The starting design was a 67-residue minibinder that laid two helices against an archaeal ribonuclease PIN domain-containing protein.

Target: MEIPDILDTSALLAWPPQKWLGCFCVFGQIVEMERHSPERAMLLENQGPDFIIPDPASVSKVEENAALTGDLPRLSPVDVELLALTQQLNGTLHTDDYRMQNVARKMQLSWKAVSVKASKAAWSWILLCSGCRAVSKVESSDSDNIPECGICGSPQKLKRSK

Starting binder: SIRRILRRMLRTLYAIQRIVRRAILRVSRRRDSRRGGSRALRDIERELVRIYRAVRRLIRRVLRALQ

Here is the predicted structure of the unmutated complex.
Amino acid sequence: MEIPDILDTSALLAWPPQKWLGCFCVFGQIVEMERHSPERAMLLENQGPDFIIPDPASVSKVEENAALTGDLPRLSPVDVELLALTQQLNGTLHTDDYRMQNVARKMQLSWKAVSVKASKAAWSWILLCSGCRAVSKVESSDSDNIPECGICGSPQKLKRSK
Amino acid sequence: SIRRILRRMLRTLYAIQRIVRRAILRVSRRRDSRRGGSRALRDIERELVRIYRAVRRLIRRVLRALQ
């Protein structure tokens, strides 16, 4: 029996596209991803997770619990829907947002931090400069927003680190 | 050529997909107001998701044909 994985937008940005397969998301995240990278958003929409509209009952339950924790005013509609989908599917929410974690804890939902790897494979994304070959930390994983190398100004490419 | 036709079809399919996705989001926003008359909106929403998934399947088939 597989436990569904629900990915917030930060997880979609941090994880390689191959790890999106079999996961679940909400439609509003496609618009969020478009703001970061139109190319990555196309991969997300067509070769990535399943997009689900959460049940209204689940959304209402999340809103009630988020109000009790005091987090509701600071959660976006997408955040509320992701929590609702997690509840509806009895899944695990992947998020670093402490407000979402607080609501998930109140609701006894399973959640994991994005920066913590639960899988056996240890890998991360890095930026590799095409000129000087310097390695740097990823601030954004989309191809449209990859910064130029801070050392030599050459284009940088996303690479999997092992 | 067949590849040129398939690429043109793919561009059209992406445009259709974006239109359907935007429709889904608009219907979902109206449903978020939690109005009692939302049965019609849920029916429309369900059909739009069906269309979205069918277009997604077709896009995937065209992509495979281009390999």

All complexes were modelled, and all binding outcomes were predictions drawn from them, not measurements.

Binder residues I24, L25, V49 and Y52 gathered around target F27, while binder R21 paired with target E34 and E45. The binder's second helix ran along a target loop, hydrogen bonding to its backbone. Below, residues belong to the binder unless marked as the target's.

## Step 1

The changes were Q to E at position 17 and Y to E at 52. Both old residues touched target E45, with Q17 also bonding to target N46 and Y52 contacting target F27. The variant was predicted to lose much of its affinity. The binder moved, leaving E17 against target P77 and E52 without a partner. Target E45 probably repelled the new acids.

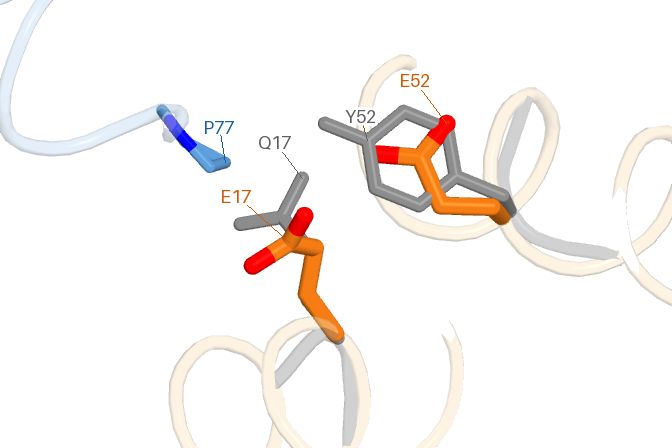
Y52 to E and Q17 to E near target P77, with the old binder overlaid on the new pose (old side chains gray, new orange, target blue). Each close-up shows one of several predicted models, with close polar atoms joined by dashes; the text goes by what most predictions agree on, which may be fewer bonds.

## Step 2

L went to N at position 25 and V to Y at 49. Both had touched target F27, and V49 also target I53. The binder ended up binding far worse in the prediction. No reliable placement emerged, perhaps because added polarity and bulk disrupted a snug hydrophobic patch.

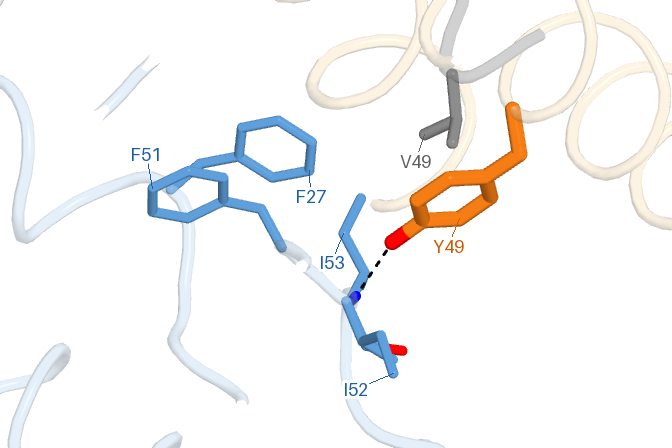
V49 to Y beside target F27, F51, I52 and I53.

## Step 3

This step changed Q to D at position 17, E to Q at 45, R to M at 53 and R to F at 56. The old residues spanned the target from E45 to I53, with both arginines bonding to backbone. Predicted binding was severely impaired. The binder relocated, bringing M53 and F56 against target P77. Neither side chain can donate hydrogen bonds, which may have released the loop.

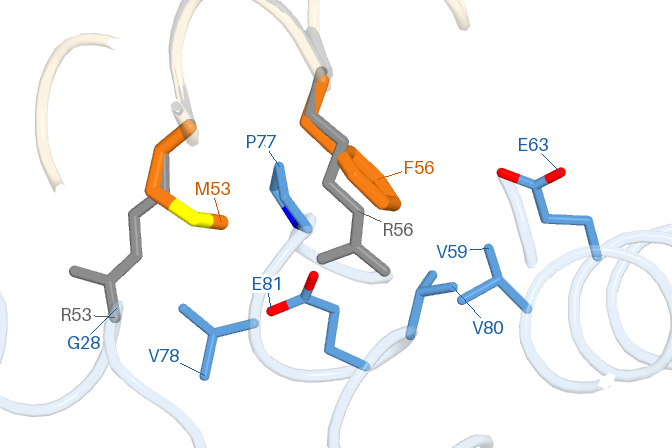
R56 to F and R53 to M near target G28, V59 and P77, with the old binder overlaid on the new pose.

## Step 4

Y became Q at position 14, R became V at 21, I became T at 24 and R became A at 60. Their partners had included target M42, E34, F27 and N46, respectively. Computed binding was much lower. V21 touched target F27 and I30 but could form no salt bridges, and A60 made no lasting contact. Lost polar interactions plausibly outweighed gains elsewhere.

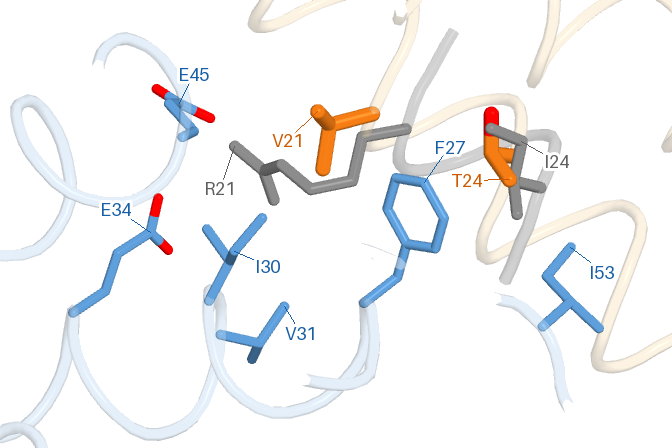
R21 to V and I24 to T near target F27, I30, E34 and E45.

## Step 5

The changes were I to V at position 24, R to L at 31, R to Q at 53 and R to I at 60. I24 had touched target F27, R31 grazed target I53 and P56, and R53 and R60 bonded to target backbone. Predicted affinity came out far behind the current lead, still the starting design. Q53 kept its bond, but I60 only brushed target N46, and V49 left target F27. Either loss could have contributed.

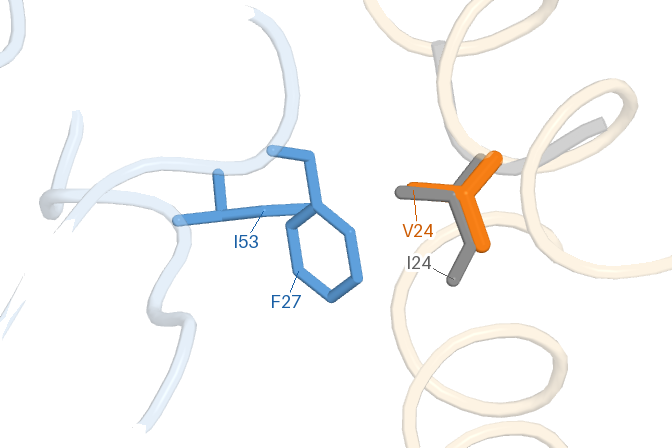
I24 to V beside target F27 and I53.

## Step 6

Y went to T at position 14 and E to Y at 45, replacing residues that rested on target M42 and I53. The pair was modelled as strongly unfavorable. The binder shifted, T14 lost contact and Y45 only grazed target I53. V49 came away from target F27 and I53, a likely cost.

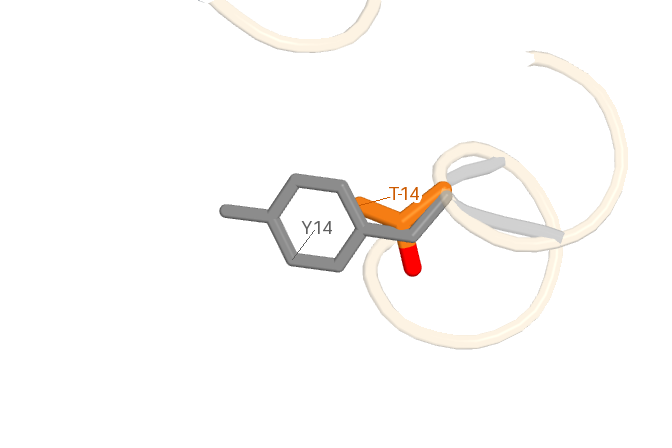
Y14 to T, with the old binder overlaid on the new pose.

## Step 7

Y became L at position 14 and R became Q at 60. Y14 had touched target M42, and R60 had bonded to the backbone of target N46. The variant was predicted to gain affinity and became the current lead. Both interactions survived, as leucine suits methionine and glutamine still donates hydrogen bonds, but the contacts did not explain the gain.

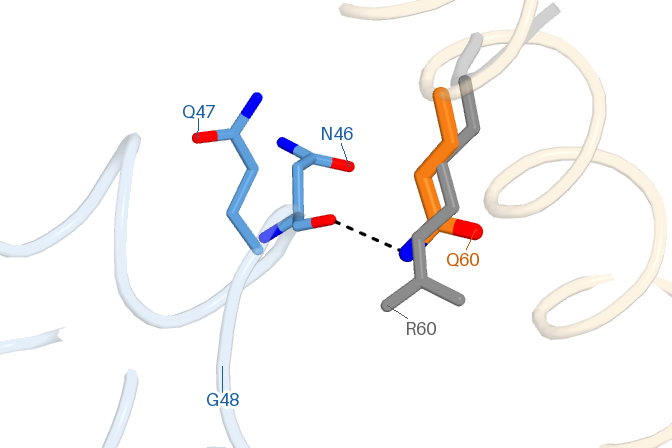
R60 to Q beside target N46, Q47 and G48.

## Step 8

This step changed Q to T at position 17, R to K at 21, R to N at 31 and I to L at 59. Q17 and I59 had met target N46, R21 bridged target E34 and E45, and R31 was peripheral. Modelled binding ended up far worse, with no dependable placement. Threonine and lysine may have lacked the geometry for the original polar network.

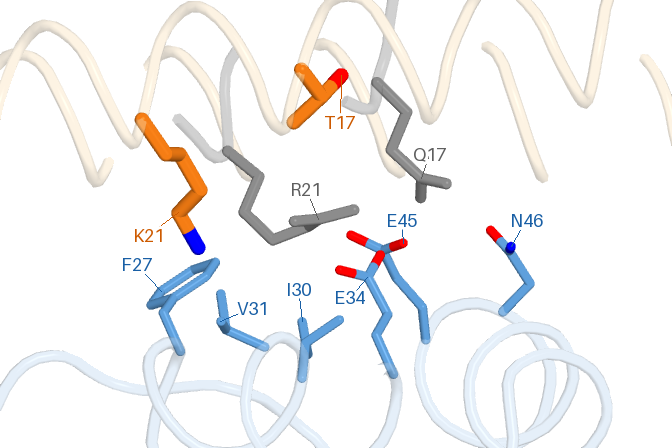
R21 to K and Q17 to T, overlaid on the earlier pose near target E34, E45 and N46.

## Step 9

R went to Y at position 56 and I to R at 59. R56 had bonded to the backbone of target E45, G48 and P49 and paired with target D50, while I59 leaned on target N46. Predicted binding was badly impaired and the arrangement uncertain. Tyrosine probably could not reproduce arginine's fan of hydrogen bonds.

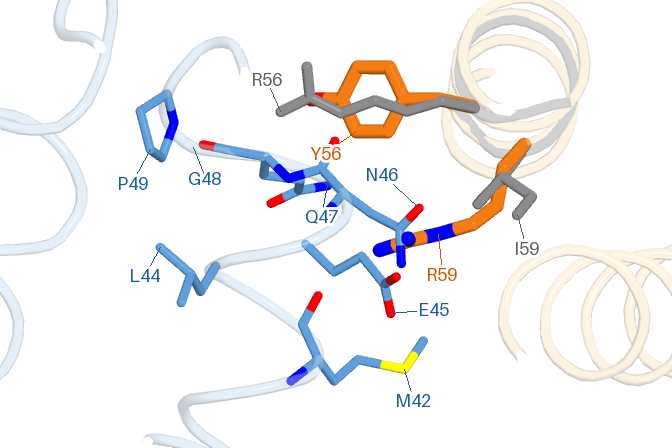
R56 to Y and I59 to R, overlaid on the earlier pose near target N46, G48 and P49.

## Step 10

The changes were Q to E at position 17, R to M at 21, L to N at 25 and S to D at 28. Q17 and R21 had engaged target E45, L25 touched target F27, and S28 skimmed target I53. Computed binding was far lower, without a convincing complex. Removing a positive charge and adding acids likely suited this acidic surface poorly.

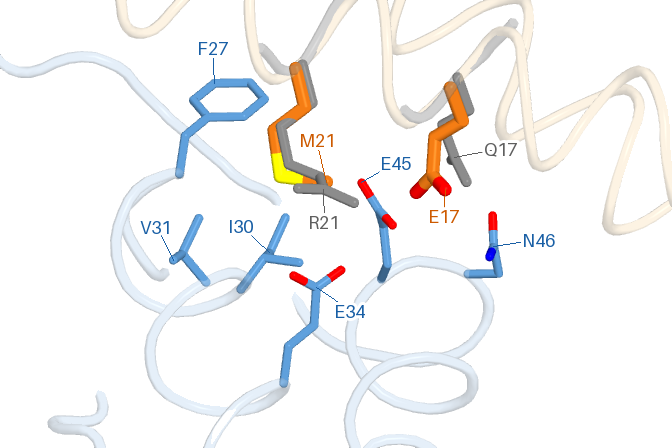
R21 to M and Q17 to E, overlaid on the earlier pose near target E34, E45 and N46.

## Step 11

E became Q at position 45, V became T at 49, Y became W at 52 and R became L at 53. Together the old residues had contacted target F27, E45, F51 and I53. Predicted affinity fell far behind the current lead. No trustworthy structure showed why, though threonine would have put a hydroxyl into a hydrophobic contact.

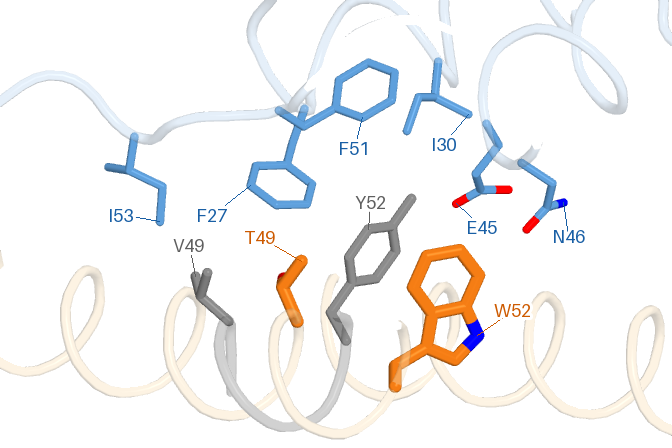
Y52 to W and V49 to T, overlaid on the earlier pose near target F27, F51 and I53.

## Step 12

This step changed D to R at position 32, E to Q at 45, R to A at 50 and Y to W at 52. D32 had sat near the like-charged target E81, E45 on target I53, and Y52 on target F27 and E45, while R50 had no partner. The set was predicted to be favorable and became the current lead.

R32 formed a salt bridge with target E81, and W52 kept tyrosine's packing and hydrogen bond while also reaching target F51. Q45 stayed on target I53, and A50 remained free. Charge reversal and the larger ring were plausible contributors, though neither was tested alone.

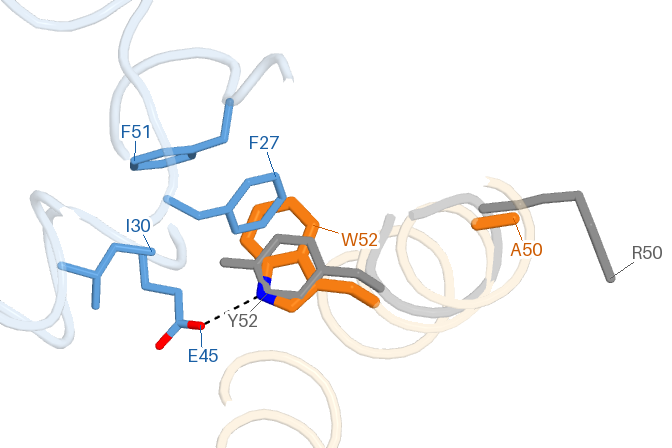
Y52 to W and R50 to A, with target F27, I30, E45 and F51.

## Step 13

R went to V at position 56 and I to L at 59. Both had touched target N46, and R56 also held the neighboring backbone. The variant was expected to lose affinity heavily and could not be placed reliably. Valine's inability to replace those hydrogen bonds was the likelier cause.

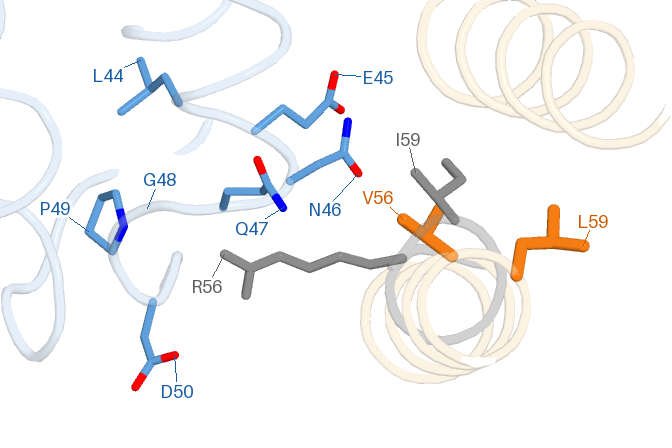
R56 to V and I59 to L, overlaid on the earlier pose along target L44 to D50.

## Step 14

V became T at position 27 and R became D at 46, where neither had touched the target consistently. The binder ended up with far worse predicted binding and no clear placement. Direct contacts offered no explanation.

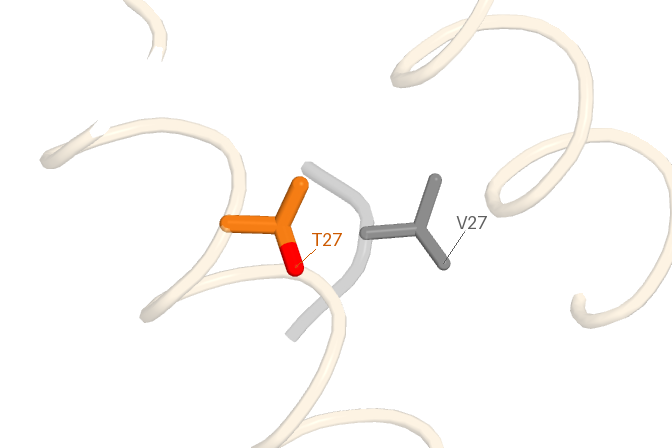
V27 to T, overlaid on the earlier pose.

## Step 15

The changes were R to I at positions 22 and 31, S to L at 38 and L to M at 63. Only L63 had a firm contact, with target Q47. Modelled binding was essentially unchanged, and the current lead stayed. M63 also reached target M42, and R18 paired with target E34, without evident net benefit.

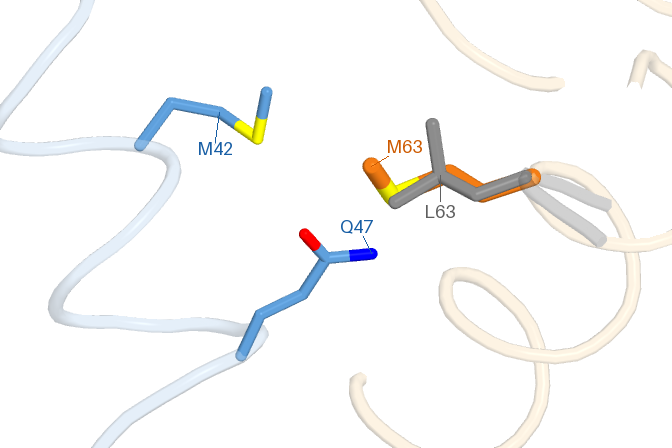
L63 to M beside target M42 and Q47.

## Step 16

This step changed R to W at position 21, Q to M at 45, R to E at 56 and I to L at 59. The arginines had held target acids and backbone, while Q45 touched target I53 and I59 target N46. Predicted binding was much lower, with no settled arrangement. Both arginine networks were presumably lost, and E56 would have faced electron-rich carbonyl oxygens.

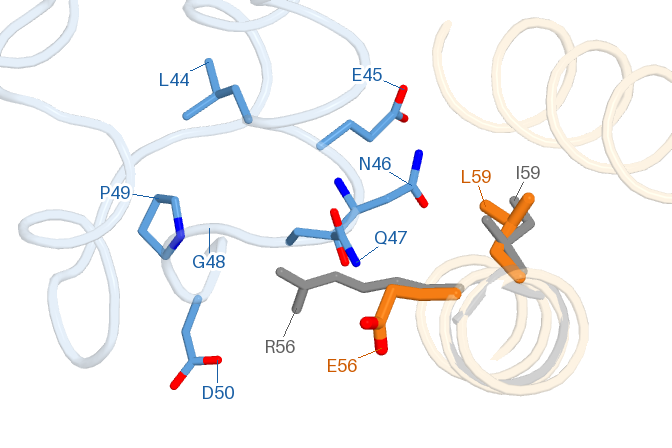
R56 to E and I59 to L, overlaid on the earlier pose along target L44 to D50.

## Step 17

R went to Q at position 32 and R to H at 53. R32 had paired with target E81, and R53 had bonded to the backbone of target F51. Computed affinity came out far behind the current lead, and the placement was doubtful. Losing the salt bridge or fitting histidine poorly could have been responsible.

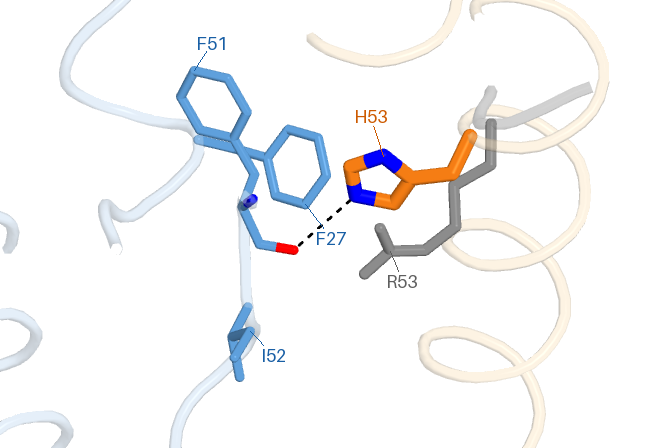
R53 to H near target F27, F51 and I52.

## Step 18

M became I at position 9, R became E at 29, R became L at 53 and L became M at 63. M9 and R29 had no regular partners, R53 bonded to target F51, and L63 touched target Q47. The set had little predicted effect and was not carried forward. M63 added target M42 while L53 lost contact, suggesting that the bond from position 53 was dispensable or compensated.

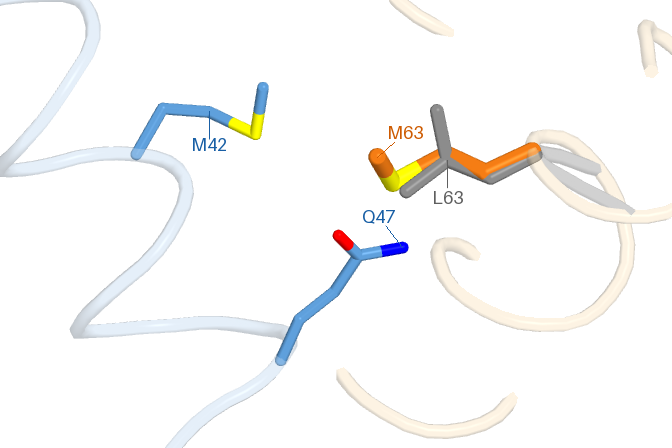
L63 to M next to target M42 and Q47.

## The resulting design

The best design came from step 12 and was predicted to bind better than the start. It carried L14 and Q60 from step 7, plus R32, Q45, A50 and W52.

Final binder: SIRRILRRMLRTLLAIQRIVRRAILRVSRRRRSRRGGSRALRDIQRELVAIWRAVRRLIQRVLRALQ

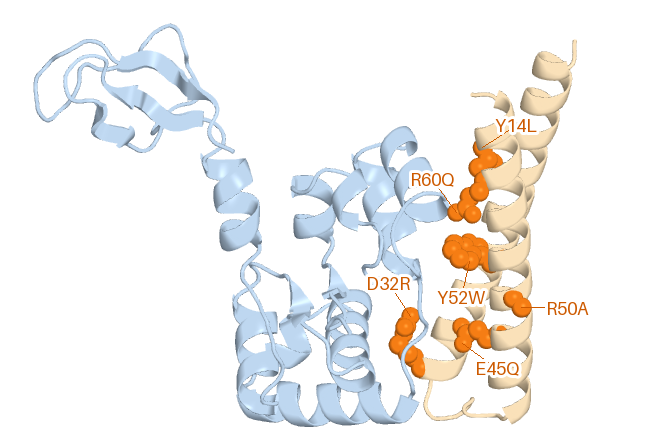
The final complex, with the target pale blue, the binder pale orange and side chains changed from the start as orange spheres.

The predictions favored hydrophobic cover for target F27 and I53, supplied by I24, L25, V49 and a large aromatic at 52. Around it, they favored arginine at 21 for target E34 and E45, at 56 for the loop backbone, and at 32 for target E81. Target N46 was best served by Q17, I59 and a hydrogen bond donor at 60. Positions 53 and 63 tolerated leucine and methionine, respectively.

Because changes always came in groups, these preferences remained inferences. The predictions argued against acids facing target E45, polar or oversized residues at 49, a polar residue at 25, and replacing R21 or R56.